The target is an aminotransferase class IV.

Target sequence: MTCCDAMMEGPKSAVFTTVRARDGQLFHLDLHLERLQRHAEILGIEIPEFEIPQGLEGLIRIRVDSTGVEFTSKPFYQEIHMEAEGVTVPAPRWSRKIMGTKHGDWNAYREITSEVLNKGADVALLVHEFCIIDGDRVMPLVLDEDGVVWISDSKLGGVDSVTYDVCRPAIIDAGFVISEGRLNERIVARAKEFILLGTGMGAARLTVLDDIDIGDGTDSLQQVCINALGEDWR

Starting minibinder sequence: MELSRRERRAEILKLAKVVIPHLRALRDAIRALRESGLADGELERLLAEAYKRVALVISYLERNYTGEDEDDENWA

Structure prediction before any mutation:
Amino acid sequence: MTCCDAMMEGPKSAVFTTVRARDGQLFHLDLHLERLQRHAEILGIEIPEFEIPQGLEGLIRIRVDSTGVEFTSKPFYQEIHMEAEGVTVPAPRWSRKIMGTKHGDWNAYREITSEVLNKGADVALLVHEFCIIDGDRVMPLVLDEDGVVWISDSKLGGVDSVTYDVCRPAIIDAGFVISEGRLNERIVARAKEFILLGTGMGAARLTVLDDIDIGDGTDSLQQVCINALGEDWR
Amino acid sequence: MELSRRERRAEILKLAKVVIPHLRALRDAIRALRESGLADGELERLLAEAYKRVALVISYLERNYTGEDEDDENWA
Repeated sequence: MTCCDAMMEGPKSAVFTTVRARDGQLFHLDLHLERLQRHAEILGIEIPEFEIPQGLEGLIRIRVDSTGVEFTSKPFYQEIHMEAEGVTVPAPRWSRKIMGTKHGDWNAYREITSEVLNKGADVALLVHEFCIIDGDRVMPLVLDEDGVVWISDSKLGGVDSVTYDVCRPAIIDAGFVISEGRLNERIVARAKEFILLGTGMGAARLTVLDDIDIGDGTDSLQQVCINALGEDWR
Repeated sequence: MELSRRERRAEILKLAKVVIPHLRALRDAIRALRESGLADGELERLLAEAYKRVALVISYLERNYTGEDEDDENWA
């Protein structure tokens, strides 16, 4: 790796968010722009004034770097992913301040995704200090037998999820209790449901992790999340 | 007996690697014809629809199977 390569791909070189667009409407754009601003402040990136282009469709990356704001689009197939299989992978690490931002040094996550997909898994669950802290493209939610939905402690460096912010009120209204904690092997092994939230997958149920069956086949939390995402995601 | 989920994914991955180059060539040919300005009316509508479908299949296979989707960020 040369010095120039590191400078061009350093975490503070860019900040981004990925927004779903359909029929000219960008879904949950206010949440996405709020997150983009929070991450930009952490990374020391100023977001210039910009206009949202007309006619955006699909998955839209809004990326800010030293040259300005870039919109790129990719066709998006809307299908409800009901189930997924995953593998655990060591989480990429940066300094504490950088962790959890959608920053410019994203190749480590893309390489992980490519590797696990080519080996037949659907997702990677990222591990730091013996705990799942995030997914490569999804946020994990683990429902235990007591009706508690566990999410990873934000201090461990996972990305704050817009998809989760959309689902959270419905999860609470359905009577679940949400707690932050360490998603260690014990909590995962005892999971009733293990849900993966993300723009691409919606609300999938993780049924296998590292060749071990997960969950008891119930889908009550999954259905709450699917309903909360509604037609915005479909 | 049907293939297991893991086995089905492996077969689709193998097919995806073969099929994607052909889909890209078809997509590019459709785009070139549309950009020529020679198609109009029903032909243009059919070409636009075909382009959209082919592009979606490429994107779906790249995001879910080959992992070549550089902008796949399902963290929203």

Every structure and binding outcome described here is computed rather than measured.

What happens to complex formation if we change the binder's Arg5 to Asp and Ala76 to Leu? It is predicted to be disfavoured, so the starting design remains our baseline. Position 5 sits in the first helix and position 76 at the tip of the C-terminal loop. Neither design can be placed reliably on the target, so there are no contacts to explain the drop.

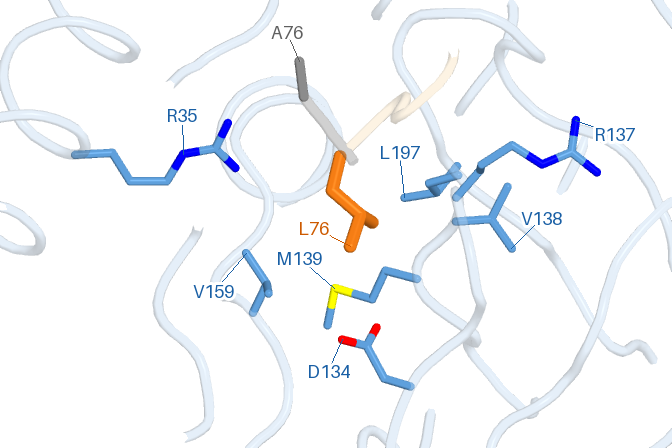
Binder Ala76 to Leu near target Arg35, Asp134 and Arg137, with the old side chain in gray, the new one in orange and target residues in blue. In every panel, a dashed line is a polar contact in that particular model; the text counts only contacts that most of the models share.

How does changing Arg63 to Tyr, in the binder's second helix, affect affinity? Predicted affinity increases greatly, and this becomes the baseline. The binder now settles into a definite pose, with Tyr63 against target Phe76, Arg137, Gly200 and Met201. Its backbone hydrogen-bonds to target Arg137, and its side chain to the backbone of target Met201. An aromatic ring probably suits this partly greasy site better than a flexible, charged side chain.

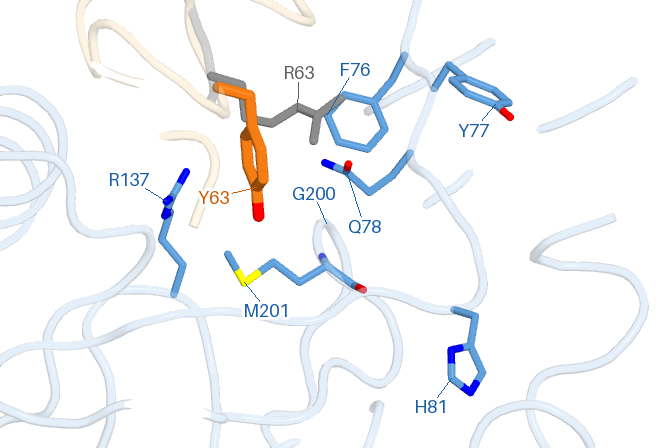
Binder Arg63 to Tyr among target Phe76, Arg137, Gly200 and Met201.

Does changing Trp75 to Arg in the binder's loop reduce affinity? No, predicted affinity seems steady, and the baseline stays. The tryptophan lies across target Leu59 through Arg61 and Thr72 through Lys74, whereas the arginine rests on target Trp106. The salt bridge to target Arg61 passes from binder Glu73 to Asp72, and binder Asn74 leaves target Trp106. The loop appears able to rearrange at little cost.

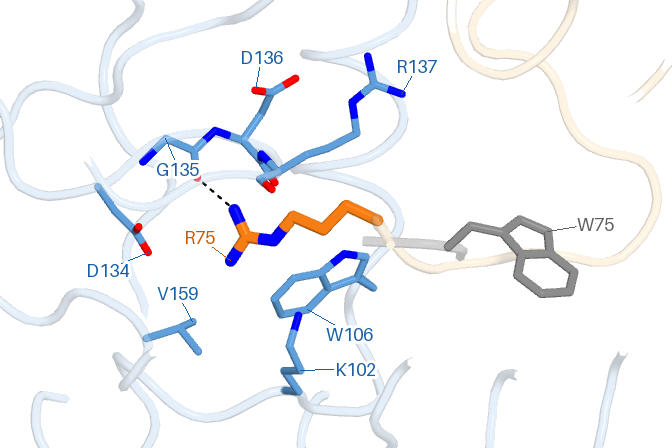
Binder Trp75 to Arg, with target Lys102, Trp106, Asp134 and Asp136.

Is changing the binder's Tyr63 to Lys likely to hurt the interaction? Yes, it is predicted to hurt badly, so tyrosine stays. The ring that met target Phe76 and Met201 is gone, and the binder no longer has a dependable pose. Lysine resembles the original arginine, which supports the inference that a long, positively charged chain cannot stand in for the ring.

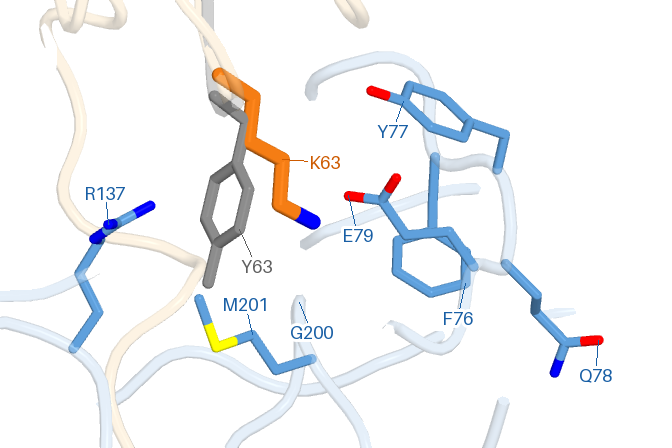
Binder Tyr63 to Lys, with target Phe76, Arg137, Gly200 and Met201.

What do Lys17 to Ser and Thr66 to Ala, one in each binder helix, do to complex formation? It is predicted to be strongly disfavoured, and both are dropped. In the baseline, Lys17 hydrogen-bonds to target Asn118, and the Thr66 backbone to target Ser114 and Asn118. The variant's placement is uncertain. Its hold on that target helix may have loosened, though this round cannot say which substitution is responsible.

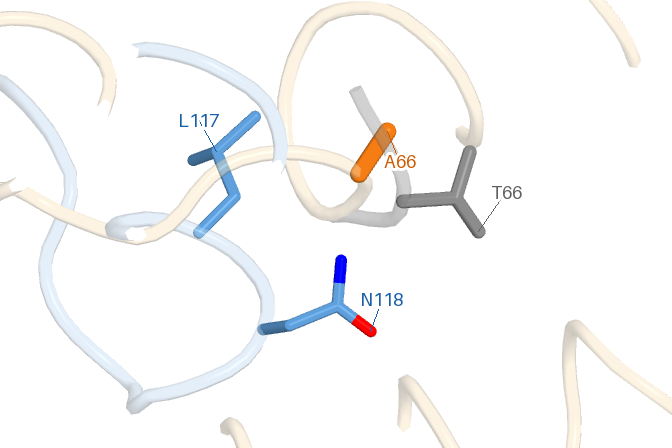
Binder Thr66 to Ala laid onto the earlier design's pose, beside target Leu117 and Asn118.

How does affinity respond to Leu56 to Ala in the binder's second helix and Asp72 to Pro in its loop? No discernible effect is predicted, so neither is kept. Position 56 moves from target Pro75 and Phe76 to Tyr77, while position 72 trades packing and a salt bridge with target Arg110 for a backbone hydrogen bond. New contacts may compensate, including a salt bridge from binder Asp71 to target Arg61.

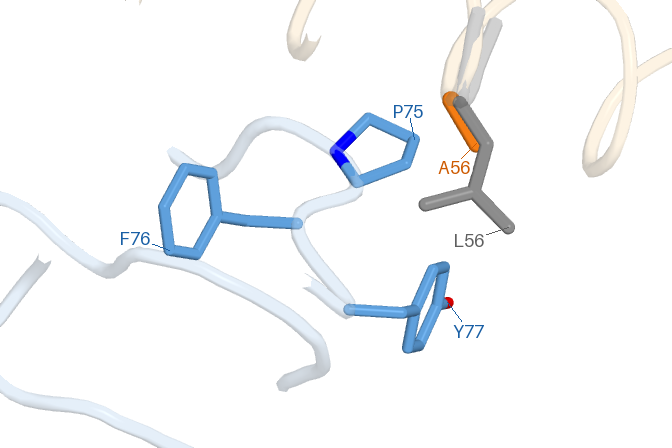
Binder Leu56 to Ala beside target Pro75, Phe76 and Tyr77.

Do Asp69 to Trp and Trp75 to Glu, both in the binder's loop, reduce affinity? No, computed affinity holds about level, and the baseline is unchanged. Position 69 exchanges a salt bridge to target Lys74 for packing against target Leu59, Lys74 and Phe76. Glu75 finds no lasting partner, and binder Ala76 loses its backbone hydrogen bonds. The new tryptophan covers part of the surface the old one vacates, which may offset these losses.

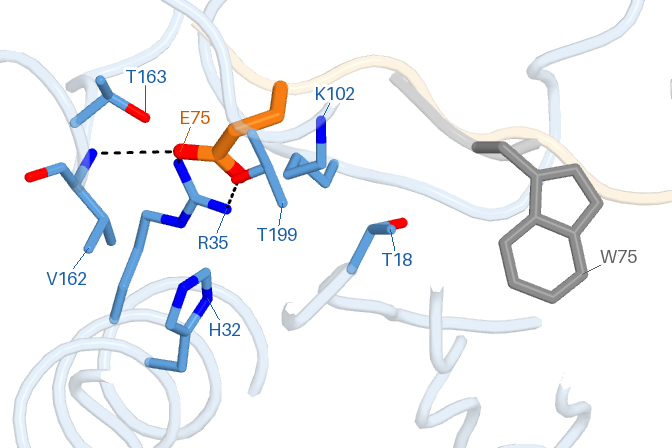
Binder Trp75 to Glu, with the old binder laid onto the new pose, near target Thr18, His32, Arg35 and Lys102.

Would changing the binder's Asp71 to Asn and Asp72 to Gly hurt the interaction? No, it is predicted to help, and both loop substitutions join the baseline. Position 71 has no consistent contact before or after. Gly72 gives up the aspartate's packing and salt bridge with target Arg110 and hydrogen-bonds to it through the backbone. Proline made that bond too without a gain, so the contacts alone do not explain this result. Less negative charge or a more pliable loop might contribute.

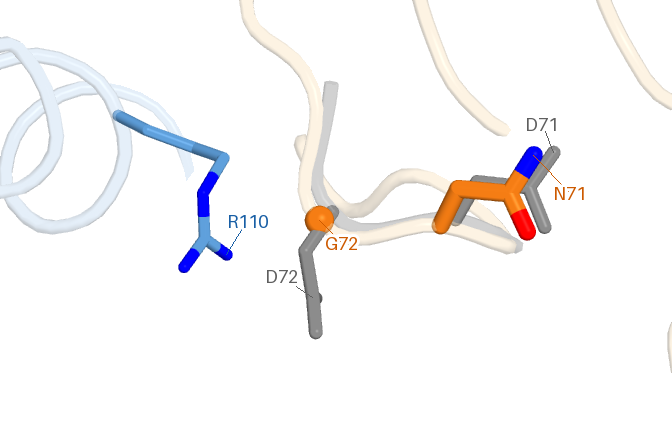
Binder Asp71 to Asn and Asp72 to Gly, with target Arg110.

How does complex formation fare with Arg6 to Leu in the binder's first helix and Asn64 to Leu in its second? It is predicted to be much less favourable, and the baseline stands. Arg6 forms a salt bridge with target Asp211, and Asn64 a hydrogen bond with target Gln78. A leucine side chain can do neither, so either loss could explain why the variant has no clear binding position.

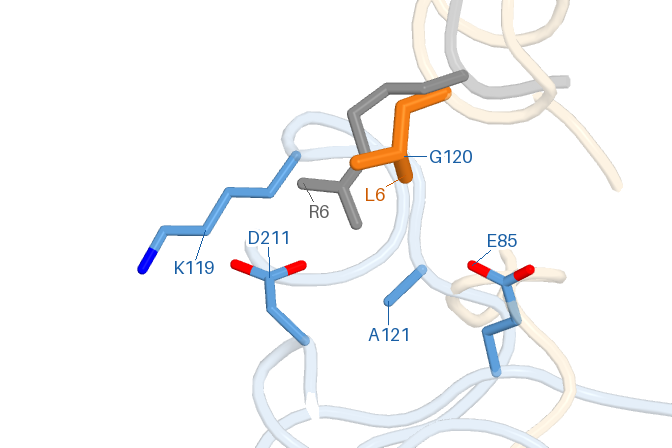
Binder Arg6 to Leu laid onto the earlier design's pose, near target Gly120, Ala121 and Asp211.

What is the effect on affinity of changing the binder's Arg6 to Asp and Gly67 to Tyr? Predicted affinity falls sharply, and neither is carried forward. No reliable pose remains, but the baseline suggests possible causes. Asp6 would put a negative charge near target Asp211. Gly67, at the start of the loop, only grazes target Arg110, Thr113, Ser114 and Leu117, and a bulky ring may not fit there.

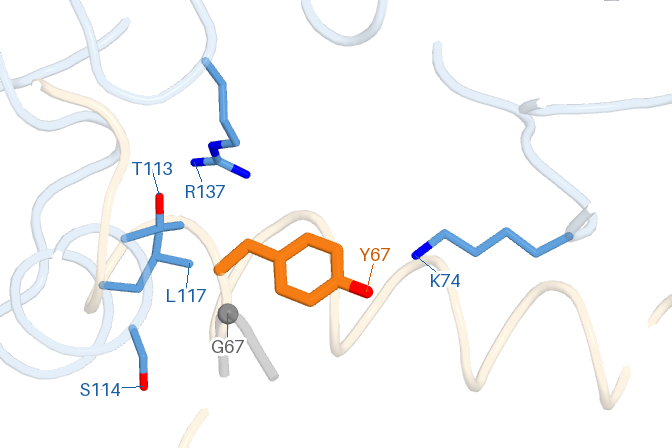
Binder Gly67 to Tyr laid onto the earlier design's pose, near target Thr113, Ser114 and Leu117.

Do Asn74 to Lys and Ala76 to Arg in the binder's loop reduce affinity? Yes, modelled affinity decreases, so both are set aside. Lys74 keeps target Arg110 but swaps target Trp106 for Ser114. Arg76 gains a salt bridge to target Asp134, yet brings its positive charge close to target Lys102, which the alanine's backbone had hydrogen-bonded. Binder Thr66 and Gly72 also lose backbone hydrogen bonds. Repulsion and a shifted loop may outweigh the gains.

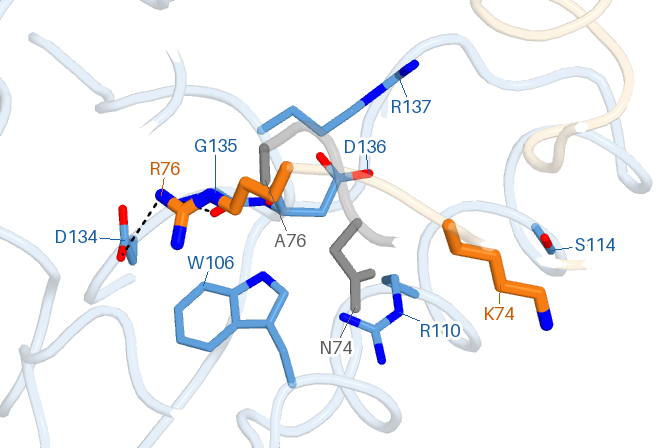
Binder Asn74 to Lys and Ala76 to Arg, with target Trp106, Arg110, Ser114 and Asp134.

Are Glu73 to Asp and Trp75 to Glu in the binder's loop likely to hurt the interaction? Yes, it is predicted to weaken, and the baseline holds. Asp73 still touches target Arg61 but lacks the salt bridge. Glu75 rests on target Thr18 in place of the tryptophan's broad patch, and binder Ala76 loses its backbone bonds to target Thr18 and Lys102. Glu75 was tolerated alongside Trp69, so its cost, if any, probably depends on the rest of the loop.

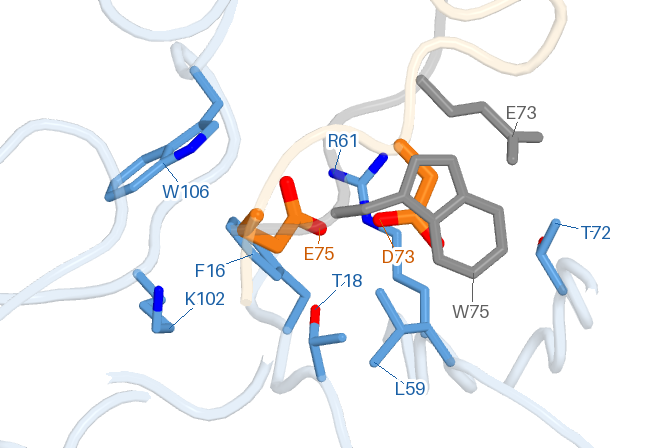
Binder Glu73 to Asp and Trp75 to Glu, with target Thr18, Leu59, Arg61 and Thr72.

What should we expect for complex formation from changing the binder's Arg5 to Lys and Glu73 to Asp? It is predicted to be essentially unaffected, and neither is adopted. Lys5 retains the salt bridge to target Glu85 but not the one to target Asp122, and this time Asp73 does form a salt bridge with target Arg61. Preserving charge seems to be enough at these positions.

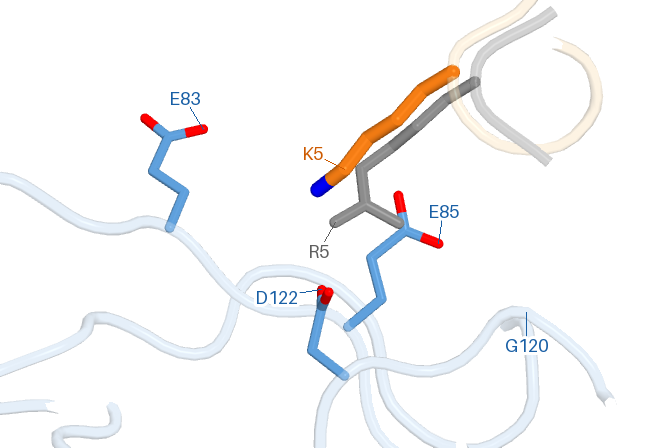
Binder Arg5 to Lys near target Glu83, Glu85 and Asp122.

How do Arg9 to Phe and Tyr63 to Gln affect the binder's affinity? Computed affinity drops steeply, and both are discarded. Arg9, in the first helix, forms a salt bridge with target Asp122 and hydrogen-bonds to the backbone of target Gly120 and Ala121. Phenylalanine offers none of that chemistry, while glutamine removes the ring beside target Phe76. Either change could account for the variant's failure to settle on the target.

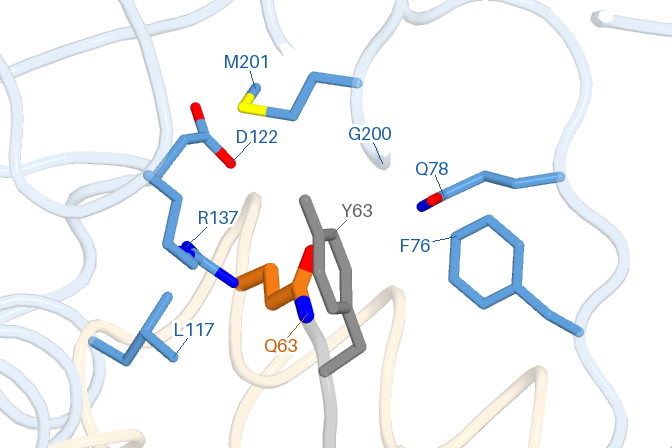
Binder Tyr63 to Gln laid onto the earlier design's pose, among target Phe76, Arg137 and Met201.

Do Leu56 to Val and Asn74 to Tyr lower the binder's affinity? No, predicted affinity seems steady, so the baseline remains. The smaller valine keeps target Pro75 but loses target Phe76 and Tyr77. Tyr74 adds target Phe16 and Arg61 to the asparagine's contacts with target Trp106 and Arg110, while binder Gly72 loses its backbone hydrogen bond. The gains and losses may roughly cancel.

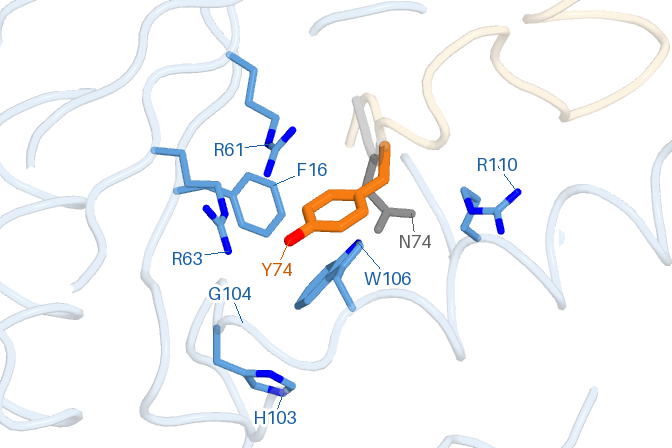
Binder Asn74 to Tyr among target Phe16, Arg61, Trp106 and Arg110.

Is the interaction likely to suffer from changing the binder's Leu13 to Ala and Leu56 to Met? No, it is predicted to improve, and this pair enters the baseline. Leu13, in the first helix, leans on target Asn118, whereas alanine only brushes target Leu117 and Asn118. Binder Arg6 now meets target Gly120 and Ala121, and binder Ala10 reaches target Lys119, hinting that the helix sits closer. Met56 covers target Pro75, Phe76 and Tyr77 as leucine did, perhaps with a more adaptable fit. Neither substitution can take the credit alone.

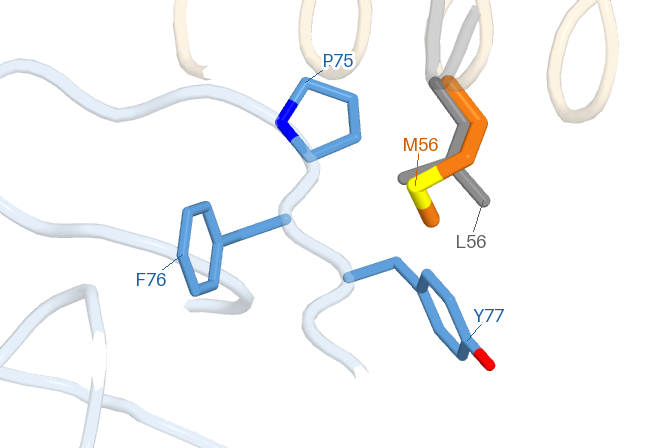
Binder Leu56 to Met beside target Pro75, Phe76 and Tyr77.

What does Glu62 to Asp in the binder's second helix mean for complex formation? It is predicted to make little difference, and glutamate stays. The shorter aspartate loses the salt bridge to target Lys74 and just skims target Leu117, while binder Tyr60 slips off target Tyr77. These contacts appear dispensable in this setting.

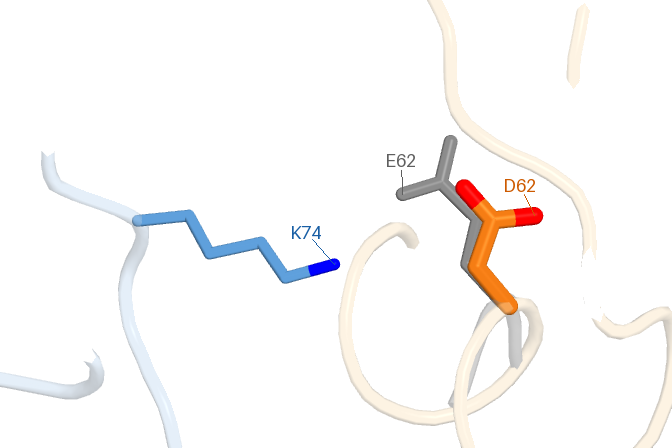
Binder Glu62 to Asp, with target Lys74.

How does affinity change with Ala55 to Trp and Tyr63 to Phe in the binder's second helix? No discernible change is predicted, so the baseline is retained. Trp55 lies against target Lys74 and Pro75, where alanine hardly reached the proline, but binder Ser59 loses its packing there. Phe63 keeps target Phe76, Arg137, Gly200 and Met201, exchanging target Leu59 for Gln78. This suggests that the ring matters more than its hydroxyl.

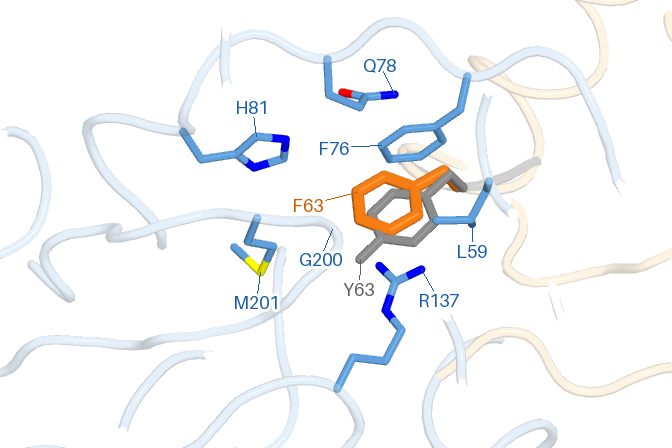
Binder Tyr63 to Phe among target Phe76, Gln78, Arg137 and Met201.

The best design overall comes from round 16 and carries Leu13 to Ala, Leu56 to Met, Arg63 to Tyr, Asp71 to Asn and Asp72 to Gly. It is predicted to bind far better than the starting design, with a confidently modelled interface.

Final sequence: MELSRRERRAEIAKLAKVVIPHLRALRDAIRALRESGLADGELERLLAEAYKRVAMVISYLEYNYTGEDENGENWA

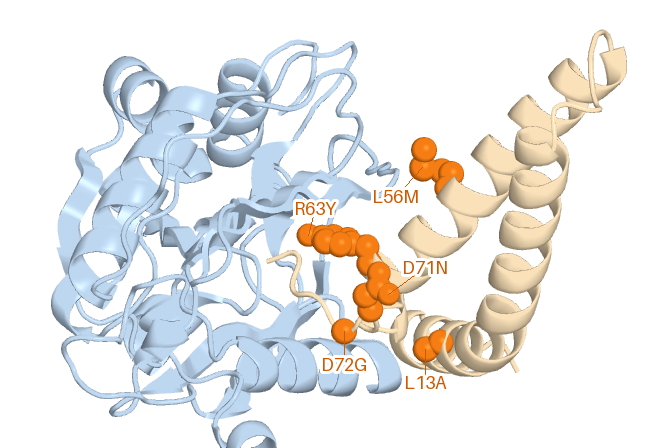
The whole final complex, with the target in pale blue, the binder in pale orange and the side chains that differ from the start as orange spheres.

Against this target, the predictions most clearly favour an aromatic ring at binder position 63, facing target Phe76, Arg137, Gly200 and Met201. Tyrosine brings a large predicted gain on its own, and phenylalanine appears acceptable. Nearby, position 56 accepts a range of hydrophobic side chains against target Pro75 through Tyr77, and the best design pairs methionine there with a small residue at 13. Along the first helix, the predictions favour positive charges at 5, 6 and 9, opposite the target's acidic Glu85, Asp211 and Asp122, although that evidence comes from paired substitutions.

The binder's loop is more forgiving. Its favoured form has uncharged Asn71 and Gly72, an acid at 73 facing target Arg61, a broadly packed but replaceable Trp75, and a small Ala76 whose backbone reaches target Thr18 and Lys102.

Above all, the predictions argue against arginine or lysine at binder position 63. Less certainly, because the changes came in pairs, they argue against removing the first helix's positive charges, replacing the polar Lys17, Asn64 or Thr66, combining Asp73 with Glu75, and adding bulk at 67 or 76.